User: The target is a nucleotidyl transferase domain-containing protein from Pseudomonadota, with this sequence: MKAMILAAGRGERMRPLTDLLPKPLLAVGGKPLIVHHIEKLKVAGVTELVINHAWLGHKLVESLGDGSALGVTIHWSAEESALETAGGIVQALPLLGSEPFLVINGDTWLDLDYRTLVSQPLGDDLAHLWLVPNPPQHPSGDFALQGGRVMDTPAFTFSGVGLYDPAAFAGLAGGARKLAPLLRDWMAQGRVGGSLLAGEWRDIGTVDRLRELDDQLQARTH

The starting design is a 63-residue minibinder: MSEEEEFRFFARQFIIAYGKDLSEEEILEYLLKLLEKLGVENFDAFYEIIKEIAEEFLRERRQ

Co-folded model of the target and the binder:
């Protein structure tokens, strides 16, 4: 199984910090957000990674290299323009291959056993989504979960963690493409499974949220 | 968060992300760019903080 880490976001809400640092290199507990993901994926046996980049992408590539220092292999997908999540996946399909692949947002914090993600069977589904209770900044949520099916009705928040069949993206044109409309179409076909994420999840969308998590992790290490 | 607290937090982000590969000049350049991006007008108020952070970077690399 390969995993893709989404790392092409601009980080507008975290300016001026993100004018100088790509958001995935922002650190909590003394370690970049993206490195937390890479290490946990490695422990789960996922060592073939695809990472997209755009804003300050050369800094991201210089910092992580080919992933060998972290015990993984990184295949970089450079984006020249904003492609959105599905556009980035479509561009990366040649690197992702023909098997189901995991996608994780590089600007999140996850505290759980990633083997629980990797072991999820896809079956005949086009996608499997991990949902979370709604955080204060997104009180309405995105999708409902009923009997293991994801429904296009606001109830839970999509964590950004998903398992996908590459065939679901086959034949889609390149360029900018949002993921949510595709997910909604697949939900209407009954082909989107889902689970509640069994662990801690944080959307690191502001400097205040970054600092809060970092303070909490510093306190845990004592 | 005070200007000093914000500067220290952002500077630490640069240390963690880039610090192993930066020259002394590059460290100072980044810290000055950070002050500019934060809109700090009183550079003299941050002189000792910059010196402290740069010395911490350099100390870690001497190993």
């Amino acid at each position: 199984m390969k995993a893709m880490i989404l790392a092409a976001g601009r980080g507008e809400r975290m300016r001026p910090l993100t004018d100088l640092l790509p958001k995935p290199l922002l650190a909590v507990g003394g370690k970049p957000l993206i490195v937390h993901h890479i290490e946990k994926l490695k422990v789960a046996g996922v060592t073939e990674l695809v990472i997209n980049h755009a804003w300050l992408g050369h800094k991201l590539v210089e910092s992580l290299g080919d992933g060998s220092a972290l015990g993984v292999t990184i295949h970089w997908s450079a984006e020249e323009s904003a492609l959105e999540t599905a556009g980035g996946i479509v561009q990366a399909l040649p690197l992702l291959g023909s098997e189901p692949f995991l996608v994780i947002n590089g600007d999140t914090w996850l505290d759980l056993d990633y083997r629980t993600l990797v072991s999820q069977p896809l079956g005949d589904d086009l996608a499997h989504l991990w949902l979370v209770p709604n955080p204060p900044q997104h009180p309405s949520g995105d999708f409902a979960l009923q009997g293991g099916r994801v429904m296009d009705t606001p109830a839970f928040t999509f964590s950004g963690v998903g398992l996908y069949d590459p065939a679901a993206f086959a034949g889609l044109a390149g360029g900018a493409r949002k993921l949510a409309p595709l997910l909604r179409d697949w939900m209407a076909q009954g082909r989107v499974g889902g689970s509640l994420l069994a662990g801690e999840w944080r959307d690191i969308g502001t400097v205040d949220r970054l600092r809060e998590l970092d303070d909490q992790l510093q306190a845990r290490t004592h | 968060m005070s200007e000093e607290e914000e500067f220290r937090f952002f500077a630490r982000q640069f240390i963690i992300a880039y610090g192993k590969d930066l020259s002394e000049e590059e460290i100072l350049e980044y810290l000055l760019k950070l002050l500019e991006k934060l809109g700090v007008e009183n550079f003299d108020a941050f002189y000792e903080i910059i010196k402290e952070i740069a010395e911490e970077f350099l100390r870690e690399r001497r190993q």

Where does it sit?

Reply: The site combines a largely hydrophobic stretch of the target, from Pro16 to Pro32, with helices around its Lys59 and Val207. The binder has three helices and meets the site mainly through helix 1, with some help from helix 2. All structures and outcomes here are computed predictions, not measured results.

User: What does L34I do?

Reply: Binder Leu34, in helix 2, only grazes target Leu20. The modelled interaction gets stronger, and this variant becomes the incumbent, the design that further substitutions build on. Ile34 makes the same light contact, so the contacts don't explain the gain.

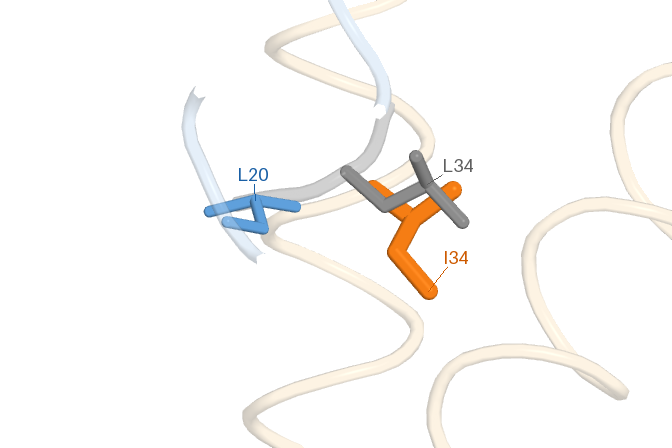
L34I beside target Leu20, with the old side chain gray, the new one orange and the target blue. These views use one predicted model apiece and draw its polar contacts as dashes; the text follows the consensus of the predictions, so the two can differ.

User: And Q13M/I16R?

Reply: In helix 1, binder Gln13 lies against target Leu17, Leu26 and Ala27, hydrogen bonding to the Ala27 backbone. Binder Ile16 covers target Ala27, Gly30 and Pro32. The calculation strongly disfavors the pair, and the incumbent stays. No reliable pose emerges. Losing the glutamine amide or putting a charge on a nonpolar patch could each be responsible.

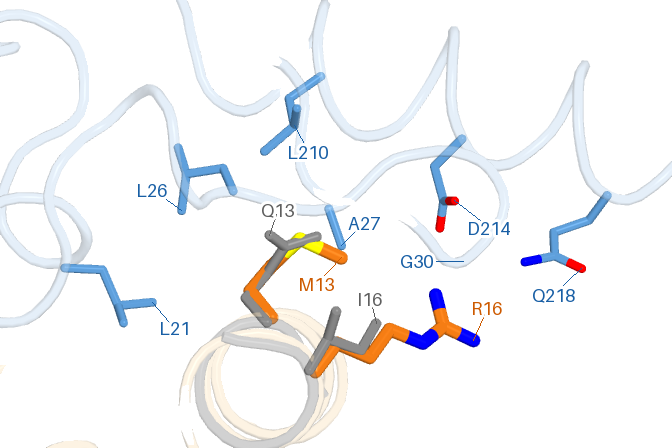
Q13M/I16R with target residues including Leu26, Ala27 and Gly30.

User: What about Y18L/D21N/I50V?

Reply: Binder Tyr18, in helix 1, touches target Leu21 and Lys59 and hydrogen bonds to the backbone of target Leu20. The binder's loop residue Asp21 and helix 3 residue Ile50 have no lasting contact. This variant is favored by the calculation and carried forward. Leu18 meets target Leu21, Lys59 and Ser63. Binder Ile16 adds target Lys31, while binder Ala17 gains target Leu21 and a backbone hydrogen bond to target Ser63. The smaller leucine may let the helix settle closer, though its effect isn't isolated.

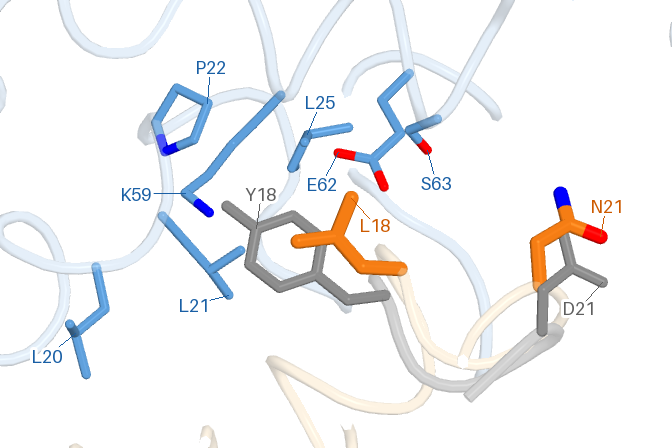
Y18L/D21N with target residues including Leu21, Lys59 and Ser63.

User: How does I15L/K37L fare?

Reply: Binder Ile15, in helix 1, has no regular partner, while Lys37, in helix 2, touches target Asp19 and Leu20 and forms a salt bridge with the aspartate. The modelled interaction strengthens, so both substitutions stay. Leu37 rests on target Pro16, and binder Gln13 and Leu18 pick up target Leu26 and Glu62, respectively. Binder Phe14 loses target Leu21, and binder Tyr30 loses its hydrogen bond to target Lys59. Better packing may outweigh the lost polar contacts.

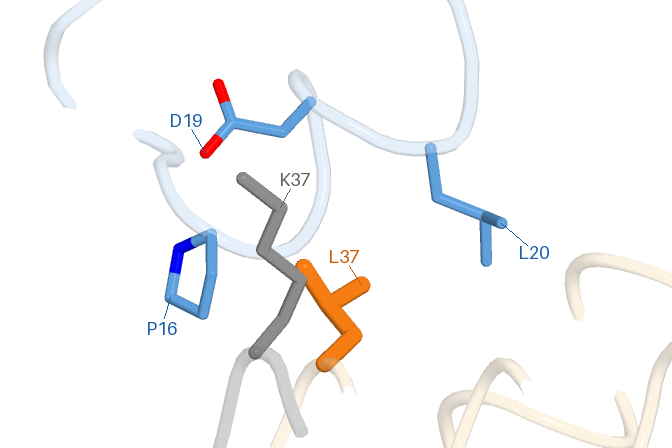
K37L with target Pro16, Asp19 and Leu20.

User: What happens with F10H/Q13F?

Reply: Binder Phe10, in helix 1, sits on target Pro16 and Leu17, and binder Gln13 bonds to the target's Ala27 backbone. The modelled interaction gets much weaker, leaving the incumbent in place. The variant cannot be placed confidently. Histidine is more polar than the ring it replaces, and phenylalanine cannot supply glutamine's hydrogen bond, so either may contribute.

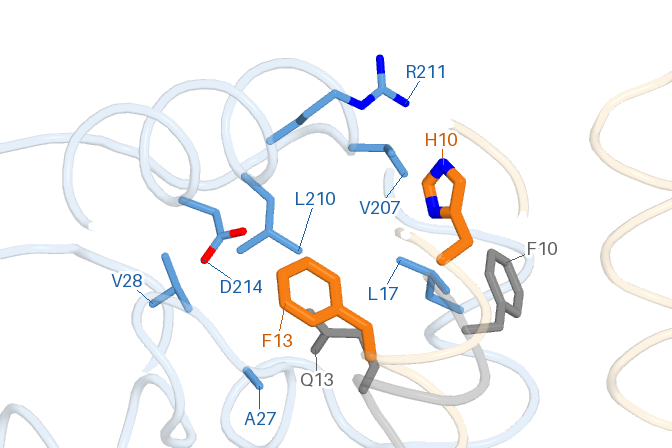
F10H/Q13F with target residues including Leu17, Ala27 and Val207.

User: And N42P?

Reply: Binder Asn42 lies in a loop, without persistent target contact. Proline is heavily disfavored by the calculation and is not kept. It makes no steady contact either, and binder Leu37 gains target Leu20, which doesn't explain the loss. Proline's restricted backbone may distort the turn between helices.

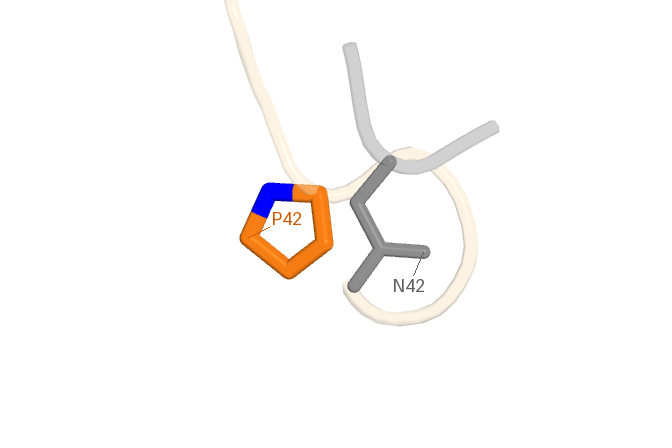
N42P, with no target residue near enough to draw.

User: What does R12K/K20A/Y30A do?

Reply: Binder Arg12, in helix 1, forms a salt bridge with target Asp214. The binder's Lys20, in a loop, and Tyr30, in helix 2, have no stable contact at this stage. The calculation favors the variant, making it the incumbent. Lys12 only brushes target Asp214 and Gln218, and neither alanine engages the target. The bridge appears dispensable, but the contacts leave the gain unexplained.

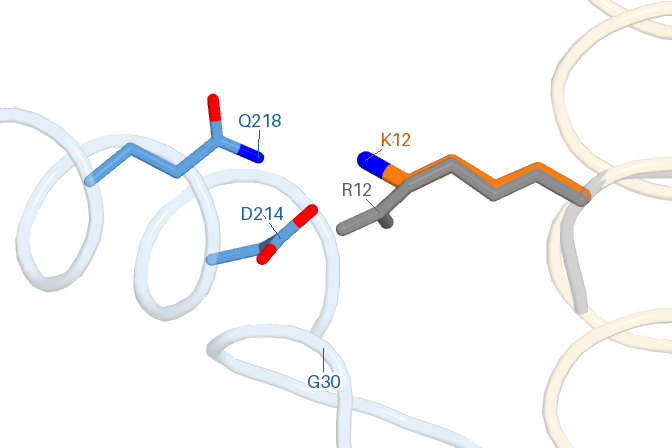
R12K with target Gly30, Asp214 and Gln218.

User: How about F10H/I16T/E60R?

Reply: Binder Phe10 now covers target Pro16, Leu17 and Leu20, and binder Ile16 spans target Ala27, Gly30, Lys31 and Pro32. Glu60, in binder helix 3, has no regular partner. The modelled interaction is far weaker, so the incumbent holds. His10 keeps only target Leu17, Thr16 keeps only target Ala27, and Arg60 stays unengaged. Binder Leu18 loses target Glu62 and Ser63, although binder Phe14 and Leu37 gain target Leu21 and Leu20, respectively. Smaller, more polar side chains probably cover both patches poorly.

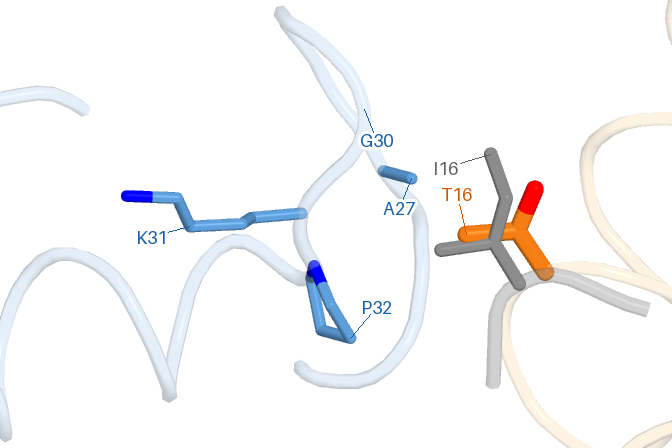
I16T with target Ala27, Gly30, Lys31 and Pro32.

User: And S2T/K33D?

Reply: Neither binder Ser2, in the opening loop, nor Lys33, in helix 2, consistently touches the target. The modelled interaction gets stronger, and both substitutions are carried forward. Thr2 and Asp33 also lack lasting contacts, so any cause is presumably indirect, perhaps the shift in overall charge.

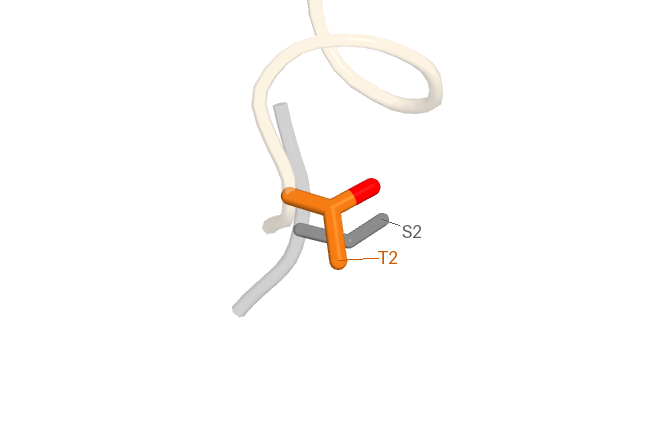
S2T, with no target residue close enough to show.

User: What comes of F14I/I16W?

Reply: Binder Phe14, in helix 1, leans on target Leu20, and binder Ile16 lies along the target loop from Ala27 to Pro32. The pair is strongly disfavored by the calculation and dropped. There is no dependable pose to inspect. Tryptophan may be too bulky for that loop, or isoleucine may fail to replace the ring's reach.

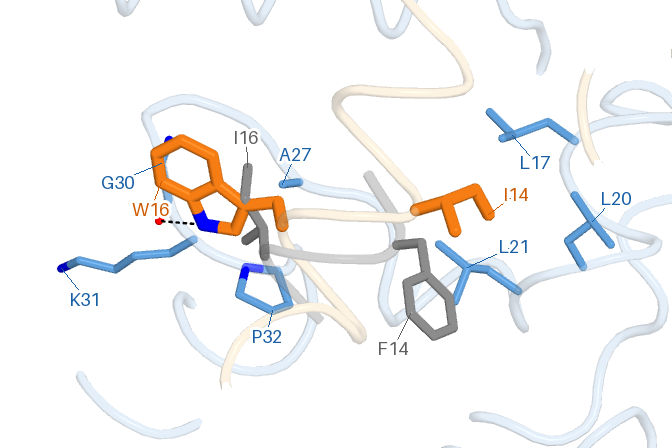
F14I/I16W with target residues including Leu20, Ala27 and Pro32.

User: What about F9N/L18F/I34Y?

Reply: Binder Phe9, in helix 1, contacts target Leu17, Val207 and Arg211. Binder Leu18 meets target Leu21, Lys59, Glu62 and Ser63, and binder Ile34 touches target Leu20. The modelled interaction weakens sharply, and the incumbent remains. The variant's placement is uncertain. Lost hydrophobic surface at position 9 and crowding by the new rings are both plausible causes.

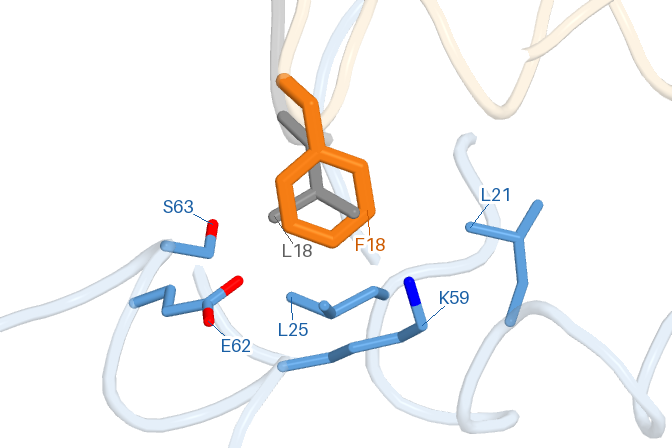
L18F with target Leu21, Leu25, Lys59, Glu62 and Ser63.

User: How does R62A fare?

Reply: Binder Arg62, in helix 3, has no sustained target contact. The modelled interaction is essentially unchanged, and the incumbent keeps its arginine. Ala62 is likewise unengaged, as fits a position outside the interface.

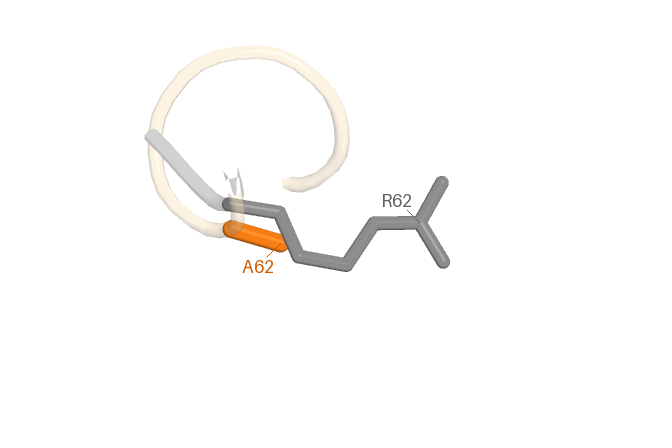
R62A, with no target residue within drawing range.

User: And L18Q/I49L?

Reply: Binder Leu18 sits among target Leu21, Lys59, Glu62 and Ser63, while Ile49, in binder helix 3, has no regular partner. The calculation disfavors this variant, so it is set aside. Gln18 retains only target Leu21 and Lys59, and Leu49 adds no contact. Binder Phe9 gains target Leu210, and binder Lys12 forms a salt bridge with target Asp214. These gains may not repay the thinner packing at 18, though position 49 could also matter.

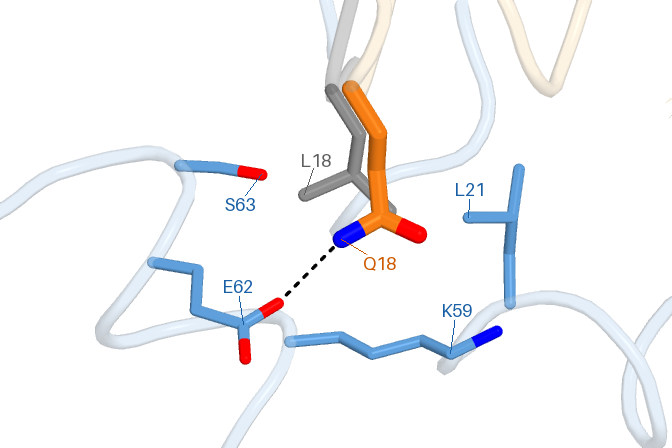
L18Q with target Leu21, Lys59, Glu62 and Ser63.

User: What does F10V/A11S/Y47E do?

Reply: Binder Phe10 spans target Pro16, Leu17 and Leu20. The binder's Ala11, in helix 1, and Tyr47, in helix 3, make no lasting contact. The modelled interaction gets weaker, and nothing is carried forward. Val10 reaches only target Leu17, while Ser11 and Glu47 remain unengaged. Valine is probably too short, though the other substitutions could affect the fold.

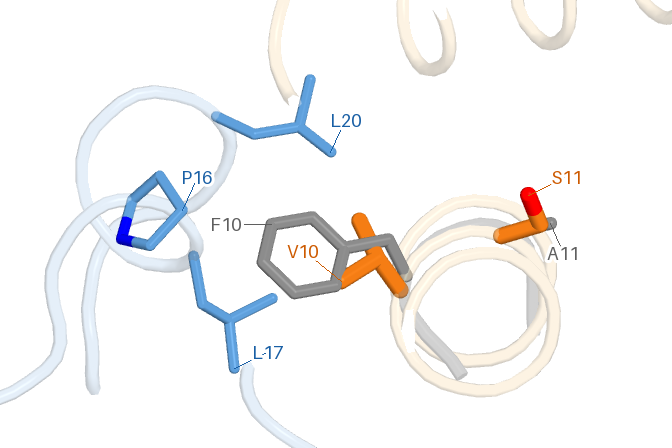
F10V/A11S with target Pro16, Leu17 and Leu20.

User: How about F10I/A30K/K51E?

Reply: Binder Phe10 covers that same patch, and neither Ala30, in binder helix 2, nor Lys51, in helix 3, steadily meets the target. The variant is disfavored by the calculation, and the incumbent stands. Ile10 holds only target Leu17, and the new charged residues find no partner. Hydrophobicity without the ring's breadth seems insufficient, although the charge changes cloud the comparison.

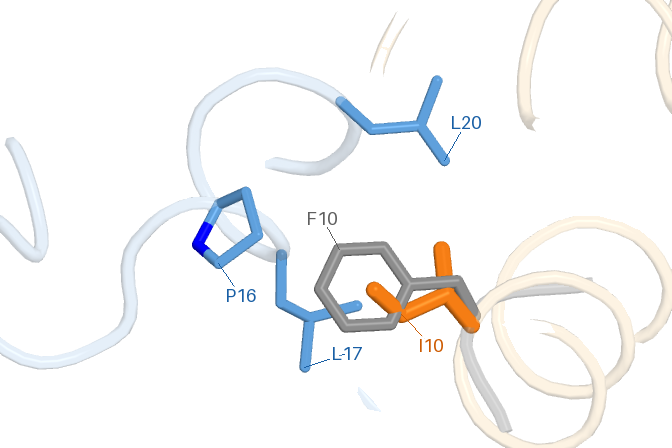
F10I with target Pro16, Leu17 and Leu20.

User: What happens with F10R/Q13L/L18N?

Reply: Binder Phe10 lies over target Pro16, Leu17 and Leu20, binder Gln13 bonds to target Ala27, and binder Leu18 bridges target Leu21 and the Lys59 helix. The modelled interaction becomes far weaker, and the incumbent is retained. No trustworthy pose results. The substitutions make two hydrophobic contact residues polar and remove a hydrogen-bonding amide, any of which could be costly.

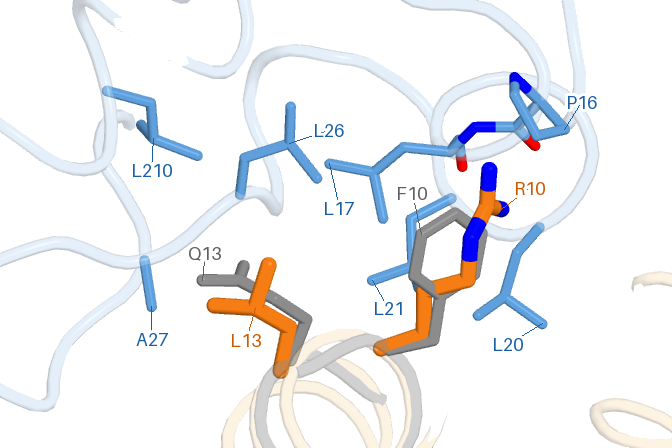
F10R/Q13L laid onto the earlier design's pose, with target residues including Pro16, Leu17 and Ala27.

User: Which design is best overall?

Reply: The incumbent, carrying S2T/R12K/I15L/Y18L/K20A/D21N/Y30A/K33D/L34I/K37L/I50V. Its modelled interaction is much stronger than the starting design's, and its interface is predicted with confidence. Its sequence is: MTEEEEFRFFAKQFLIALGANLSEEEILEALLDILELLGVENFDAFYEIVKEIAEEFLRERRQ

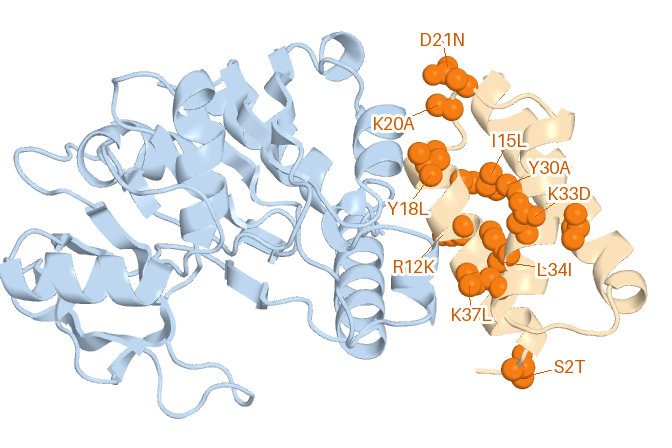
The whole final complex, with the target pale blue, the binder pale orange and side chains that differ from the start as orange spheres.

User: What does this target want from a binder?

Reply: The predictions favor a mostly hydrophobic face on binder helix 1. Its Phe9 meets target Leu17, Val207 and Arg211, its Phe10 spreads over target Pro16, Leu17 and Leu20, and its Phe14 also covers that leucine. Among these rings, binder Gln13 offers an amide to the target's Ala27 backbone. Medium aliphatic side chains suit binder position 16, against the target's Ala27 to Pro32 loop, and position 18, between target Leu21 and Ser63. The binder's small Ala17 fits against target Leu21 and Leu25 and bonds through its backbone to Ser63. From helix 2, binder Ile34 and Leu37 end up on target Leu20, and the salt bridges to target Asp19 and Asp214 appear optional.

The calculation disfavors variants that shrink position 10, replace Gln13, put polar or much larger residues on the hydrophobic face, or place proline at 42. Only the proline is tested alone, so the other cautions are inferences from combined substitutions.